# Designing an antibody Fv against a Citrobacter LysR-type domain

The target is an HTH lysR-type domain-containing protein from the Citrobacter freundii complex: MKDINFDFKQLQAFLAVIDTGSFTAAARKLNVTQSSISQQVANLEVGLNTALVNRSQRPIQMTIAGQALYPLGKKLLITVFTCKNISMQ

The starting design, with heavy and light chains each numbered sequentially: VH: EVQLQQSGAELARPGASVKLSCKASGYTFTKHFMQWVKQRPGQGLEWIGAIILVFNFTRYIQNFKGKATLTADKSSSTAYMQLSSLASEDSAVYYCARLFQSLKGSIMDYWGQGTSVTVSS VL: DIVMTQSPASLSMAIGEKVTIRCITSTDVGTYLNWYQQKPGEPPKLLISEAKKLQPGVPSRFSSSGYGTDFVFTIENMLSEDVADYYCLQLLVLPATFGGGTKLEIK

Predicted complex (target, then binder):
């Protein structure tokens, strides 16, 4: 298995952009700057070596790879929080 | 040059399973996606599903959920499709095709030669 | 899933005539619509991508236009070598979906 070359903040940024439909709204939701959200998504795309978001579209459109990642990312975040809750008990 | 070489014709009985292969060469297998398409004699093209190799993620059109299973072996650059519970309506030519993702539009740019599956009672 | 309605299902045309094939999508696909040609015994061949972009080596008598949900494919001055089945395909979202196809024949 190759090393994972992205982190959960990057994944959260991507999911927020898709959920809200814009980088600006995602930034507000996550209480960070728009430039930070944009950089986090770009870094995720570099780490996965594939484009996830078509930035020229309004509203923001996912690429085919983005459409694959979105449900996986949602499940992954839920699983991580579930594991944290179990270990804290 | 990009090539998709599909496995040979299959003759099967109703209720059996077959596993079709599609060996890719001429490109980095894991950087692209693989799709499968069905065509019955004299009929149109039906999209079956795709495997997104970077995530090992599969997506199927509703009619093929439970019928088709897509897998891949990254070390041999080979994609597979297993068809289960074969019936006469599964008799068709099956194509693999590479999906090239682009921000301007995604395409099926390279196709295998097709594999004929015949289900005889 | 996006439903693709392609018409007509078959078309007989004389050499030199204009061929028109339509593809209507149930949902806005922007420019993510492609056209394929398939001759007997062969896999499909991509002719047009991005709703209007002619692929290398495809003759200029082929064209397509449209955006969103309504797309038109045209062959100006039909030749005998254009006898084939033609398909539209949306590849904006998975599952990808093909139109029902158009069988083009010489009158």
């Amino acid at each position: 298995m190759k090393d994972i070359n992205f982190d959960f903040k990057q994944l959260q940024a991507f999911l927020a952009v898709i959920d809200t439909g814009s980088f600006t709204a995602a930034a507000r939701k996550l209480n960070v700057t728009q430039s930070s959200i944009s950089q986090q998504v770009a870094n995720l795309e570099v780490g996965l070596n594939t484009a996830l978001v078509n930035r020229s579209q309004r509203p923001i459109q996912m690429t085919i790879a983005g459409q694959a990642l979105y449900p996986l990312g949602k499940k992954l975040l839920i699983t991580v929080f579930t594991c944290k809750n179990i270990s804290m008990q | 040059e990009v090539q998709l070489q599909q496995s040979g014709a299959e003759l099967a009985r109703p209720g059996a399973s077959v596993k079709l292969s599609c060996k890719a060469s001429g490109y980095t297998f894991t950087k692209h996606f693989m799709q499968w398409v069905k065509q019955r004699p004299g009929q149109g093209l039906e999209w079956i599903g795709a495997i997104i190799l970077v995530f090992n993620f599969t997506r199927y059109i509703q009619n093929f959920k439970g019928k088709a299973t897509l897998t891949a072996d990254k070390s041999s650059s080979t994609a597979y499709m297993q068809l289960s519970s074969l019936a006469s309506e599964d008799s068709a030519v099956y194509y693999c095709a590479r999906l090239f993702q682009s921000l301007k539009g995604s395409i099926m740019d390279y196709w295998g030669q097709g594999t004929s599956v015949t289900v005889s009672s | 899933d996006i439903v693709m309605t392609q018409s007509p299902a078959s078309l007989s045309m004389a050499i030199g005539e204009k061929v028109t094939i339509r593809c209507i999508t149930s949902t806005d696909v922007g420019t993510y619509l492609n056209w394929y040609q398939q001759k007997p015994g062969e896999p499909p061949k991509l002719l047009i991508s991005e709703a209007k972009k002619l692929q290398p080596g495809v003759p200029s008598r082929f064209s397509s236009s449209g955006y969103g949900t309504d797309f038109v494919f045209t062959i100006e001055n039909m030749l005998s070598e254009d006898v084939a089945d033609y398909y539209c395909l949306q590849l904006l979202v998975l599952p990808a979906t093909f139109g029902g196809g158009t069988k083009l024949e010489i009158k």

Nothing here is measured; every structure and outcome is a computed prediction.

## The light loops and heavy CDR2

Round 1. Heavy Leu99 rests on target Ile64, light Tyr32 hydrogen-bonds to target Asn54, and the light Leu92 backbone bonds to target Gln67. Could tyrosine in place of Leu99, histidine in place of Tyr32 and isoleucine in place of Leu92 cost the binder some grip?

Result: Yes, the predicted grip loosens greatly, and the starting design stays. No reliable pose emerges to show which swap is responsible.

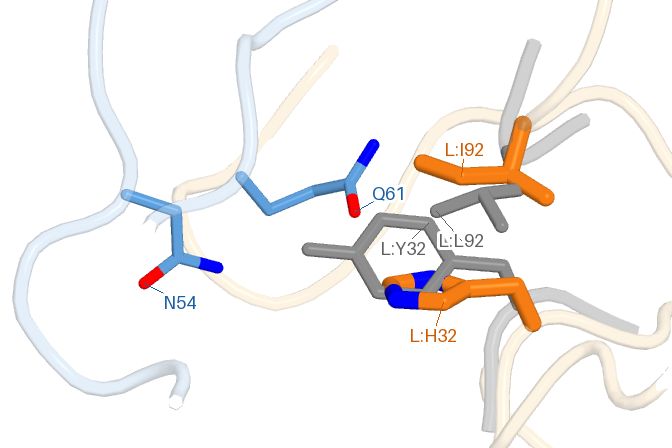
Light Ile92 and His32 overlaid on the earlier pose near target Asn54 and Gln61, with old side chains gray, new ones orange and target residues blue. Each close-up shows one of several predicted models, with close polar atoms joined by dashes; the text goes by what most predictions agree on, which may be fewer bonds.

Round 2. Light Val93 lies against target Gln67, while light Leu94 touches target Ile64 and hydrogen-bonds through its backbone to Gln67. Are serine in place of Val93 and tyrosine in place of Leu94 harmful or helpful?

Result: Helpful, by prediction, and both carry forward. Tyr94 keeps leucine's contacts, while Ser93 only grazes the target. The binder shifts, bringing heavy Leu103 onto target Glu45 and Asn49 but drawing heavy Phe55 off target Leu48. A small side chain beside a large one may permit better seating.

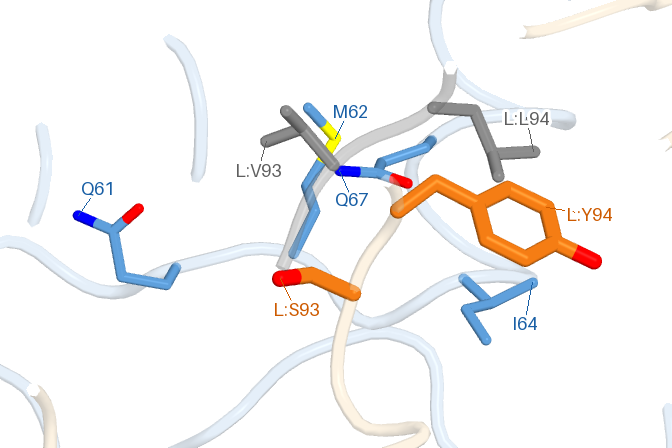
Light Ser93 and Tyr94 with target Gln61, Met62, Ile64 and Gln67.

Round 3. Heavy Phe55 touches target Ala68 and Leu72, and heavy Phe57 touches target Gln67 and Ala68. Do tryptophan in place of Phe55 and tyrosine in place of Phe57 improve affinity?

Result: Yes, predicted affinity improves, and both are kept. Tyr57 retains the same partners, while Trp55 adds target Ala65 and Leu69. Its larger ring probably covers this nonpolar helix face better, though either swap could contribute.

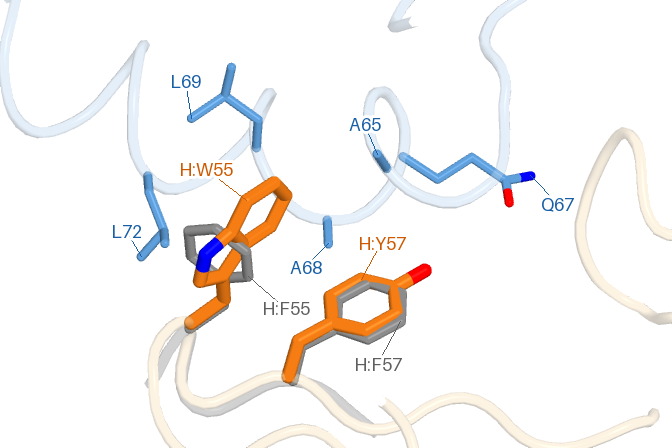
Heavy Trp55 and Tyr57 with target Ala65, Gln67, Ala68, Leu69 and Leu72.

## Around target Ile64 and Gln67

Round 4. Heavy Tyr57 lies on target Gln67 and Ala68; heavy Gln101 and Ser102 skim the target near Asn49 and Thr50. Could asparagine in place of Tyr57, leucine in place of Gln101 and aspartate in place of Ser102 weaken the grip?

Result: Yes, the modelled grip loosens sharply, and the swaps are dropped. No dependable pose remains. Losing the ring or adding a charge near the target might be responsible.

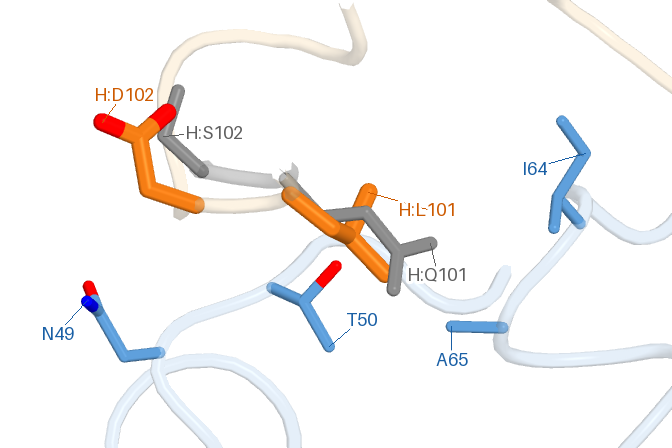
Heavy Leu101 and Asp102 overlaid on the earlier pose, with target Asn49, Thr50, Ile64 and Ala65.

Round 5. Heavy Arg59 grazes target Gln67, and light Val29 has no steady partner. Light Leu92 now touches target Asn54 and bonds backbone to backbone with target Ile64. Are tyrosine in place of Arg59, methionine in place of Val29 and isoleucine in place of Leu92 harmful or helpful?

Result: Very harmful, the prediction says, so none is kept. The pose is too uncertain for contacts to explain why.

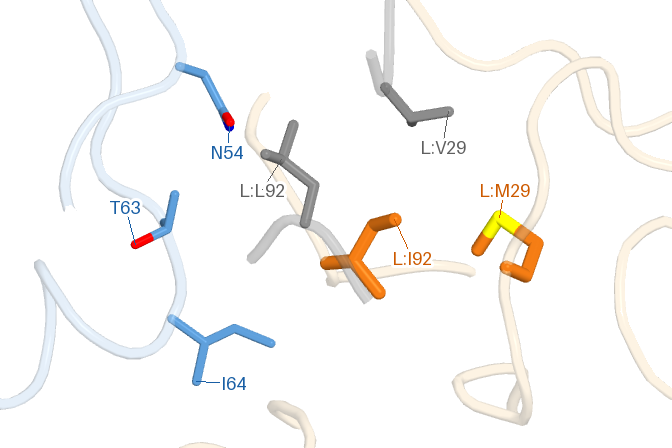
Light Ile92 and Met29 with target Asn54, Thr63 and Ile64.

Round 6. Heavy Tyr57 still covers target Gln67 and Ala68, and light Leu92 meets target Asn54 and Ile64. Do glutamine in place of Tyr57 and valine in place of Leu92 improve affinity?

Result: No, predicted affinity drops steeply, and the best design so far stands. No convincing pose is found. Both swaps remove nonpolar surface, which may leave too little packing.

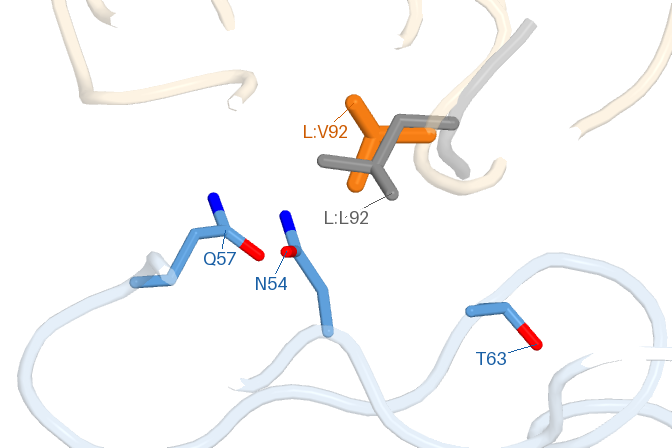
Light Val92 with target Asn54, Gln57 and Thr63.

Round 7. Heavy Tyr57 touches target Gln67 and Ala68, while light Tyr94 engages target Ile64 and Gln67. Could phenylalanine in place of Tyr57 and leucine in place of Tyr94 cost some grip?

Result: Yes, the computed grip loosens, so both tyrosines stay. Both restored residues keep the packing, but Leu94 lacks the backbone bond to Gln67. That loss may matter, although heavy Arg59 gains a bond to the same residue.

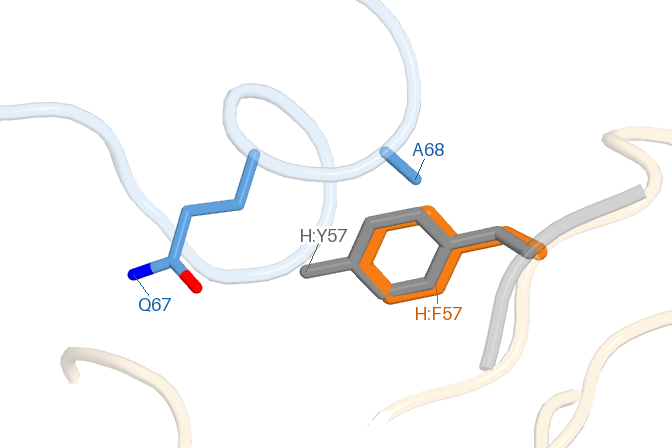
Heavy Phe57 with target Gln67 and Ala68.

## The CDR3 loops and the target's Asn54 loop

Round 8. Heavy Asn56 and Gly105 make no lasting target contact, while light Leu92 meets target Asn54 and Ile64. Are aspartate in place of Asn56, threonine in place of Gly105 and isoleucine in place of Leu92 harmful or helpful?

Result: Helpful, as modelled, and all three carry forward. Their contacts are unchanged, but light Asp28 gains hydrogen bonds to target Asn54 and Ser56, perhaps through subtle loop reshaping. Ile92 also appears in rounds 1 and 5, so those losses probably depend on its companions.

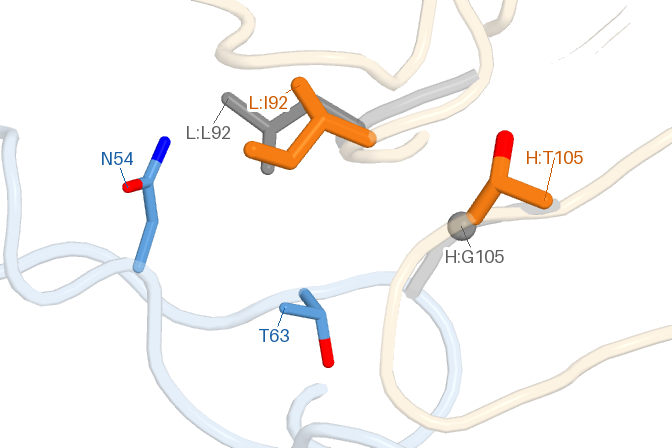
Light Ile92 and heavy Thr105 with target Asn54 and Thr63.

Round 9. Heavy Leu103 nestles against target Glu45, Asn49 and Thr50, and light Ile92 meets target Asn54 and Ile64. Do asparagine in place of Leu103 and phenylalanine in place of Ile92 improve affinity?

Result: No, expected affinity falls far, and neither is kept. The pose shifts: Asn103 only skims target Ala51, Val53 and Asn54, while Phe92 moves to target Gln61 and Gln67, losing the Ile64 bond. A polar amide probably replaces leucine's packing poorly, and the ring may be too bulky.

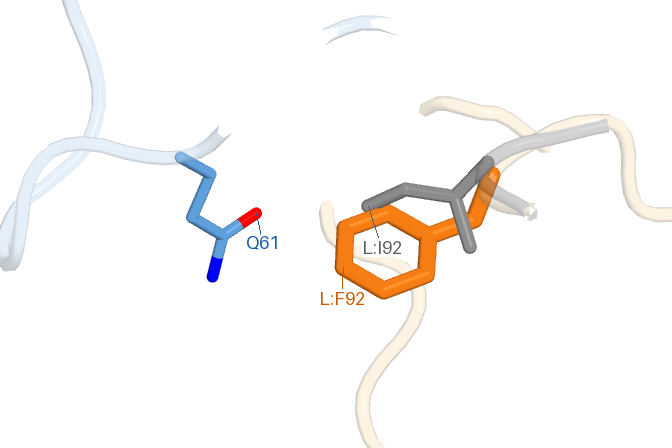
Light Phe92 near target Gln61, with the old binder overlaid on the new pose.

Round 10. Light Ile92 holds target Asn54 and Ile64, and light Ser93 brushes target Met62, Thr63, Ile64 and Gln67. Could tyrosine in place of Ile92 and lysine in place of Ser93 loosen the grip?

Result: Yes, the predicted grip is much weaker, and both are discarded. Tyr92 keeps isoleucine's contacts and adds target Gln57 and Gln61, while Lys93 hardly engages. Light Asp28 trades its bonds to target Asn54 and Ser56 for bonding to Gln57, so added bulk may disturb the neighbouring loop.

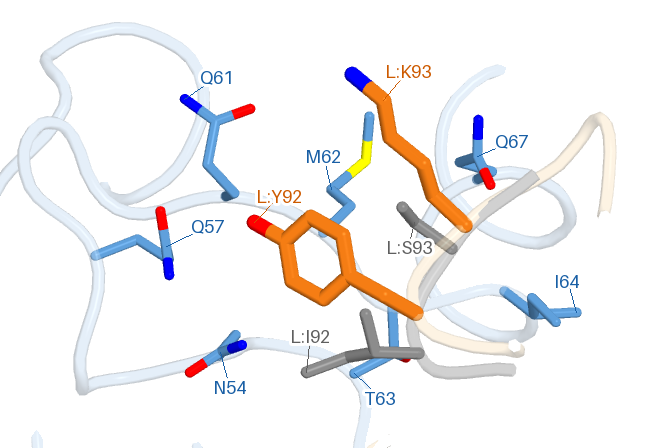
Light Tyr92 and Lys93 with target Asn54, Gln57, Gln61 to Ile64, and Gln67.

Round 11. Heavy Leu103 sits on target Glu45, Asn49 and Thr50, and light Tyr94 engages target Ile64 and Gln67. Are histidine in place of Leu103 and phenylalanine in place of Tyr94 harmful or helpful?

Result: Severely harmful, by prediction, and neither stays. In a shifted pose, His103 touches target Ala51 and bonds to the target Val53 backbone, while Phe94 loses the Gln67 bond. Leaving leucine's patch plausibly contributes.

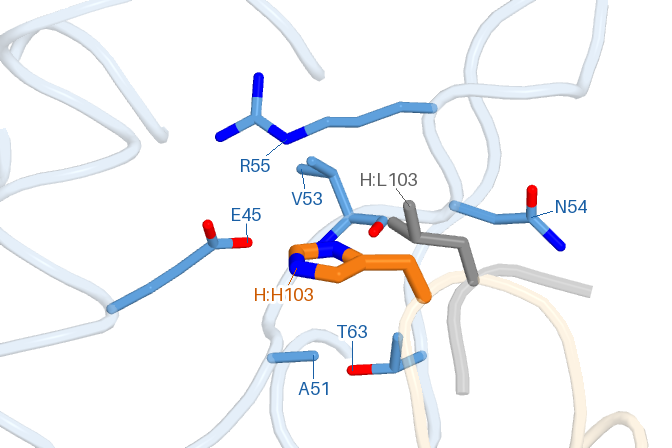
Heavy His103 near target Glu45, Ala51, Val53 and Asn54, with the old binder overlaid on the new pose.

## Light CDR1 and the surrounding interface

Round 12. Heavy Val54 and Phe100 lack steady target contacts, while light Asp28 hydrogen-bonds to target Asn54 and Ser56. Do glutamine in place of Val54, tyrosine in place of Phe100 and lysine in place of Asp28 improve affinity?

Result: Yes, computed affinity improves, and all three are kept. Lys28 leans on Ser56 without the former bonds, Gln54 and Tyr100 stay off the target, and heavy Tyr57 gains target Pro71. These contacts do not clearly explain the gain.

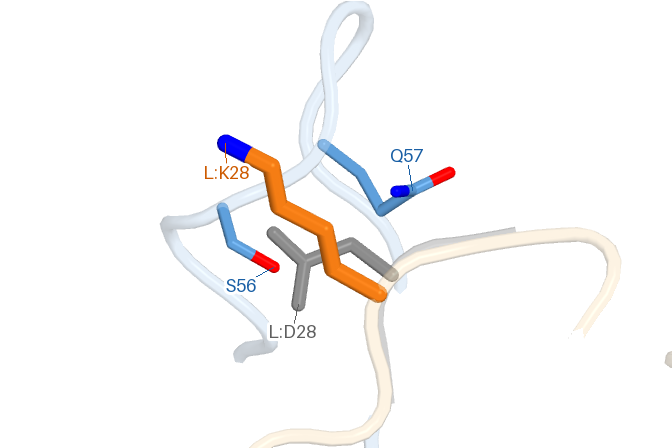
Light Lys28 with target Ser56 and Gln57.

Round 13. Heavy Gln101 grazes target Asn49, Thr50, Ile64 and Ala65; light Thr27 bonds to target Gln57, and light Lys28 touches target Ser56. Could phenylalanine in place of Gln101, histidine in place of Thr27 and tyrosine in place of Lys28 cost some grip?

Result: Yes, the modelled grip loosens greatly, and the swaps are dropped. Phe101 presses on Thr50, Ile64 and Ala65, and Tyr28 keeps Ser56, but His27 loses contact. The lost bond, or crowding by the new rings, may outweigh the extra packing.

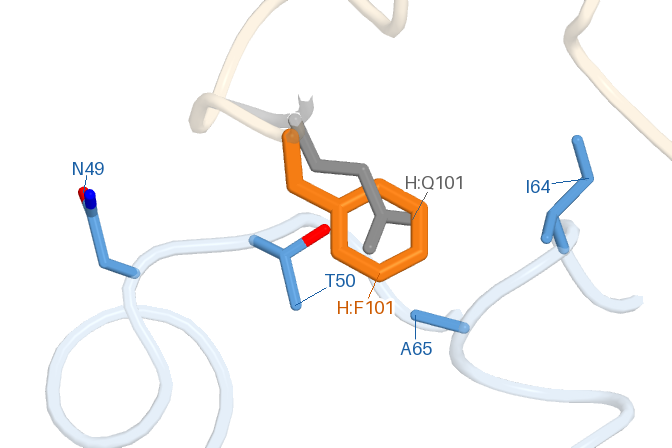
Heavy Phe101 with target Asn49, Thr50, Ile64 and Ala65.

Round 14. Heavy Tyr57 spans target Gln67, Ala68 and Pro71, and light Leu91 touches target Ile64. Are asparagine in place of Tyr57 and phenylalanine in place of Leu91 harmful or helpful?

Result: Very harmful, as computed, so neither is kept. No trustworthy pose emerges, as in rounds 4 and 6, which also remove this ring. That suggests it matters, though it never changes alone.

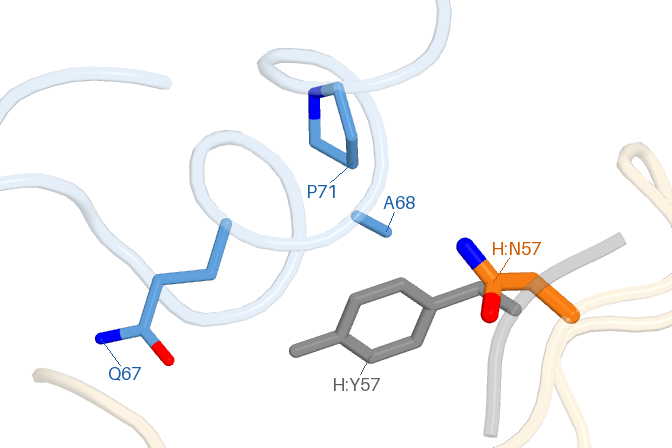
Heavy Asn57 with target Gln67, Ala68 and Pro71.

Round 15. Heavy Leu103 contacts target Glu45, Val46, Asn49 and Thr50. Light Tyr32 skims target Ala51 and Thr63, and light Ile92 holds target Asn54 and Ile64. Do isoleucine in place of Leu103, tryptophan in place of Tyr32 and arginine in place of Ile92 improve affinity?

Result: No, predicted affinity plunges, and the best design so far stands. The binder shifts, with Trp32 on Asn54, the Arg92 backbone bonded to target Gln67, and Ile103 off leucine's patch. Shape may matter at heavy 103 as well as hydrophobicity.

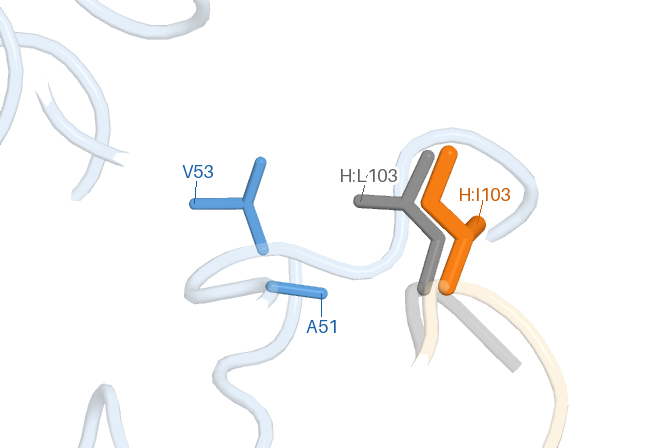
Heavy Ile103 near target Ala51 and Val53, with the old binder overlaid on the new pose.

Round 16. Heavy Leu103 occupies that same patch, light Leu91 touches target Ile64, and light Ser93 brushes the target nearby. Could tryptophan in place of Leu103, tyrosine in place of Leu91 and phenylalanine in place of Ser93 weaken the grip?

Result: Yes, the expected grip loosens drastically, and none is kept. With no reliable pose, crowding by three larger side chains is only a guess.

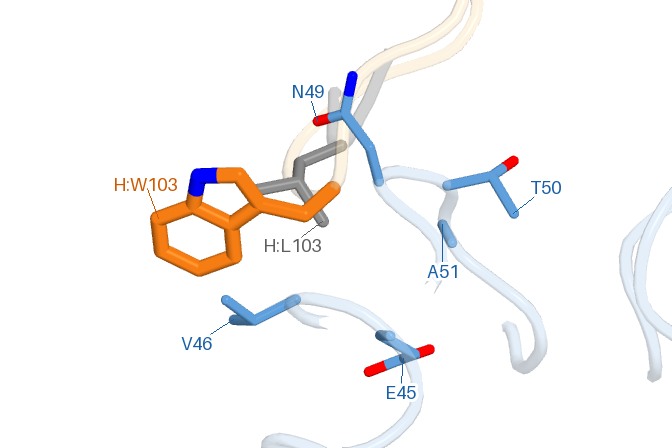
Heavy Trp103 with target Glu45, Val46, Asn49, Thr50 and Ala51.

Round 17. Light Lys28 rests on target Ser56, and light Tyr32 grazes target Ala51 and Thr63. Are leucine in place of Lys28 and lysine in place of Tyr32 harmful or helpful?

Result: Strongly harmful, by prediction, and both are dropped. Leu28 only brushes target Gln57, and Lys32 has no steady partner. Light Thr27 loses its Gln57 bond and light Ile92 leaves target Asn54, so the old residues may support their neighbours.

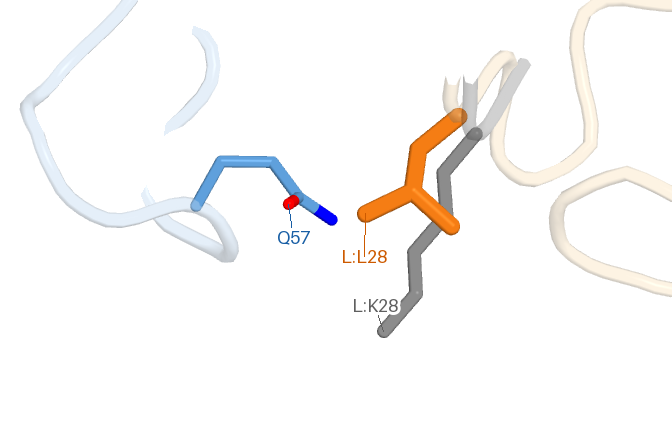
Light Leu28 near target Gln57, with the old binder overlaid on the new pose.

## The whole interface

The best design overall comes from round 12 and is predicted to bind far better than the start, with a confidently modelled interface: VH: EVQLQQSGAELARPGASVKLSCKASGYTFTKHFMQWVKQRPGQGLEWIGAIILQWDYTRYIQNFKGKATLTADKSSSTAYMQLSSLASEDSAVYYCARLYQSLKTSIMDYWGQGTSVTVSS VL: DIVMTQSPASLSMAIGEKVTIRCITSTKVGTYLNWYQQKPGEPPKLLISEAKKLQPGVPSRFSSSGYGTDFVFTIENMLSEDVADYYCLQLISYPATFGGGTKLEIK

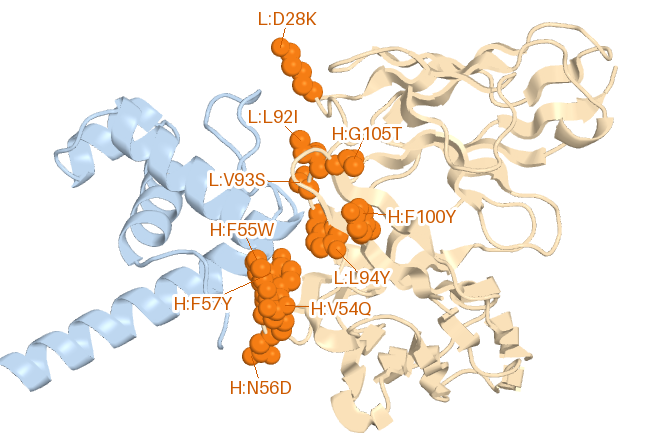
The final complex, with the target pale blue, the binder pale orange and side chains that differ from the start as orange spheres.

Because swaps always come in groups, the preferences of single positions are inferences. On the target helix from Ala65 to Pro71, the predictions favor broad aromatics: tryptophan at heavy 55 and tyrosine at heavy 57. Around target Ile64, they favor a nonpolar cluster of heavy Phe33, heavy Leu99, light Leu91 and light Tyr94, with backbone hydrogen bonds from light 92 to Ile64 and from light 94 to target Gln67.

They also favor leucine at heavy 103 against target Glu45, Val46, Asn49 and Thr50, a medium aliphatic such as isoleucine at light 92, and a small serine at light 93. Light Thr27 and Lys28 meet target Gln57 and Ser56, with light Tyr32 best retained nearby. The predictions disfavor combinations that put amides at heavy 57, replace heavy Leu103 or Gln101, or load light 91 to 93 with bulky side chains.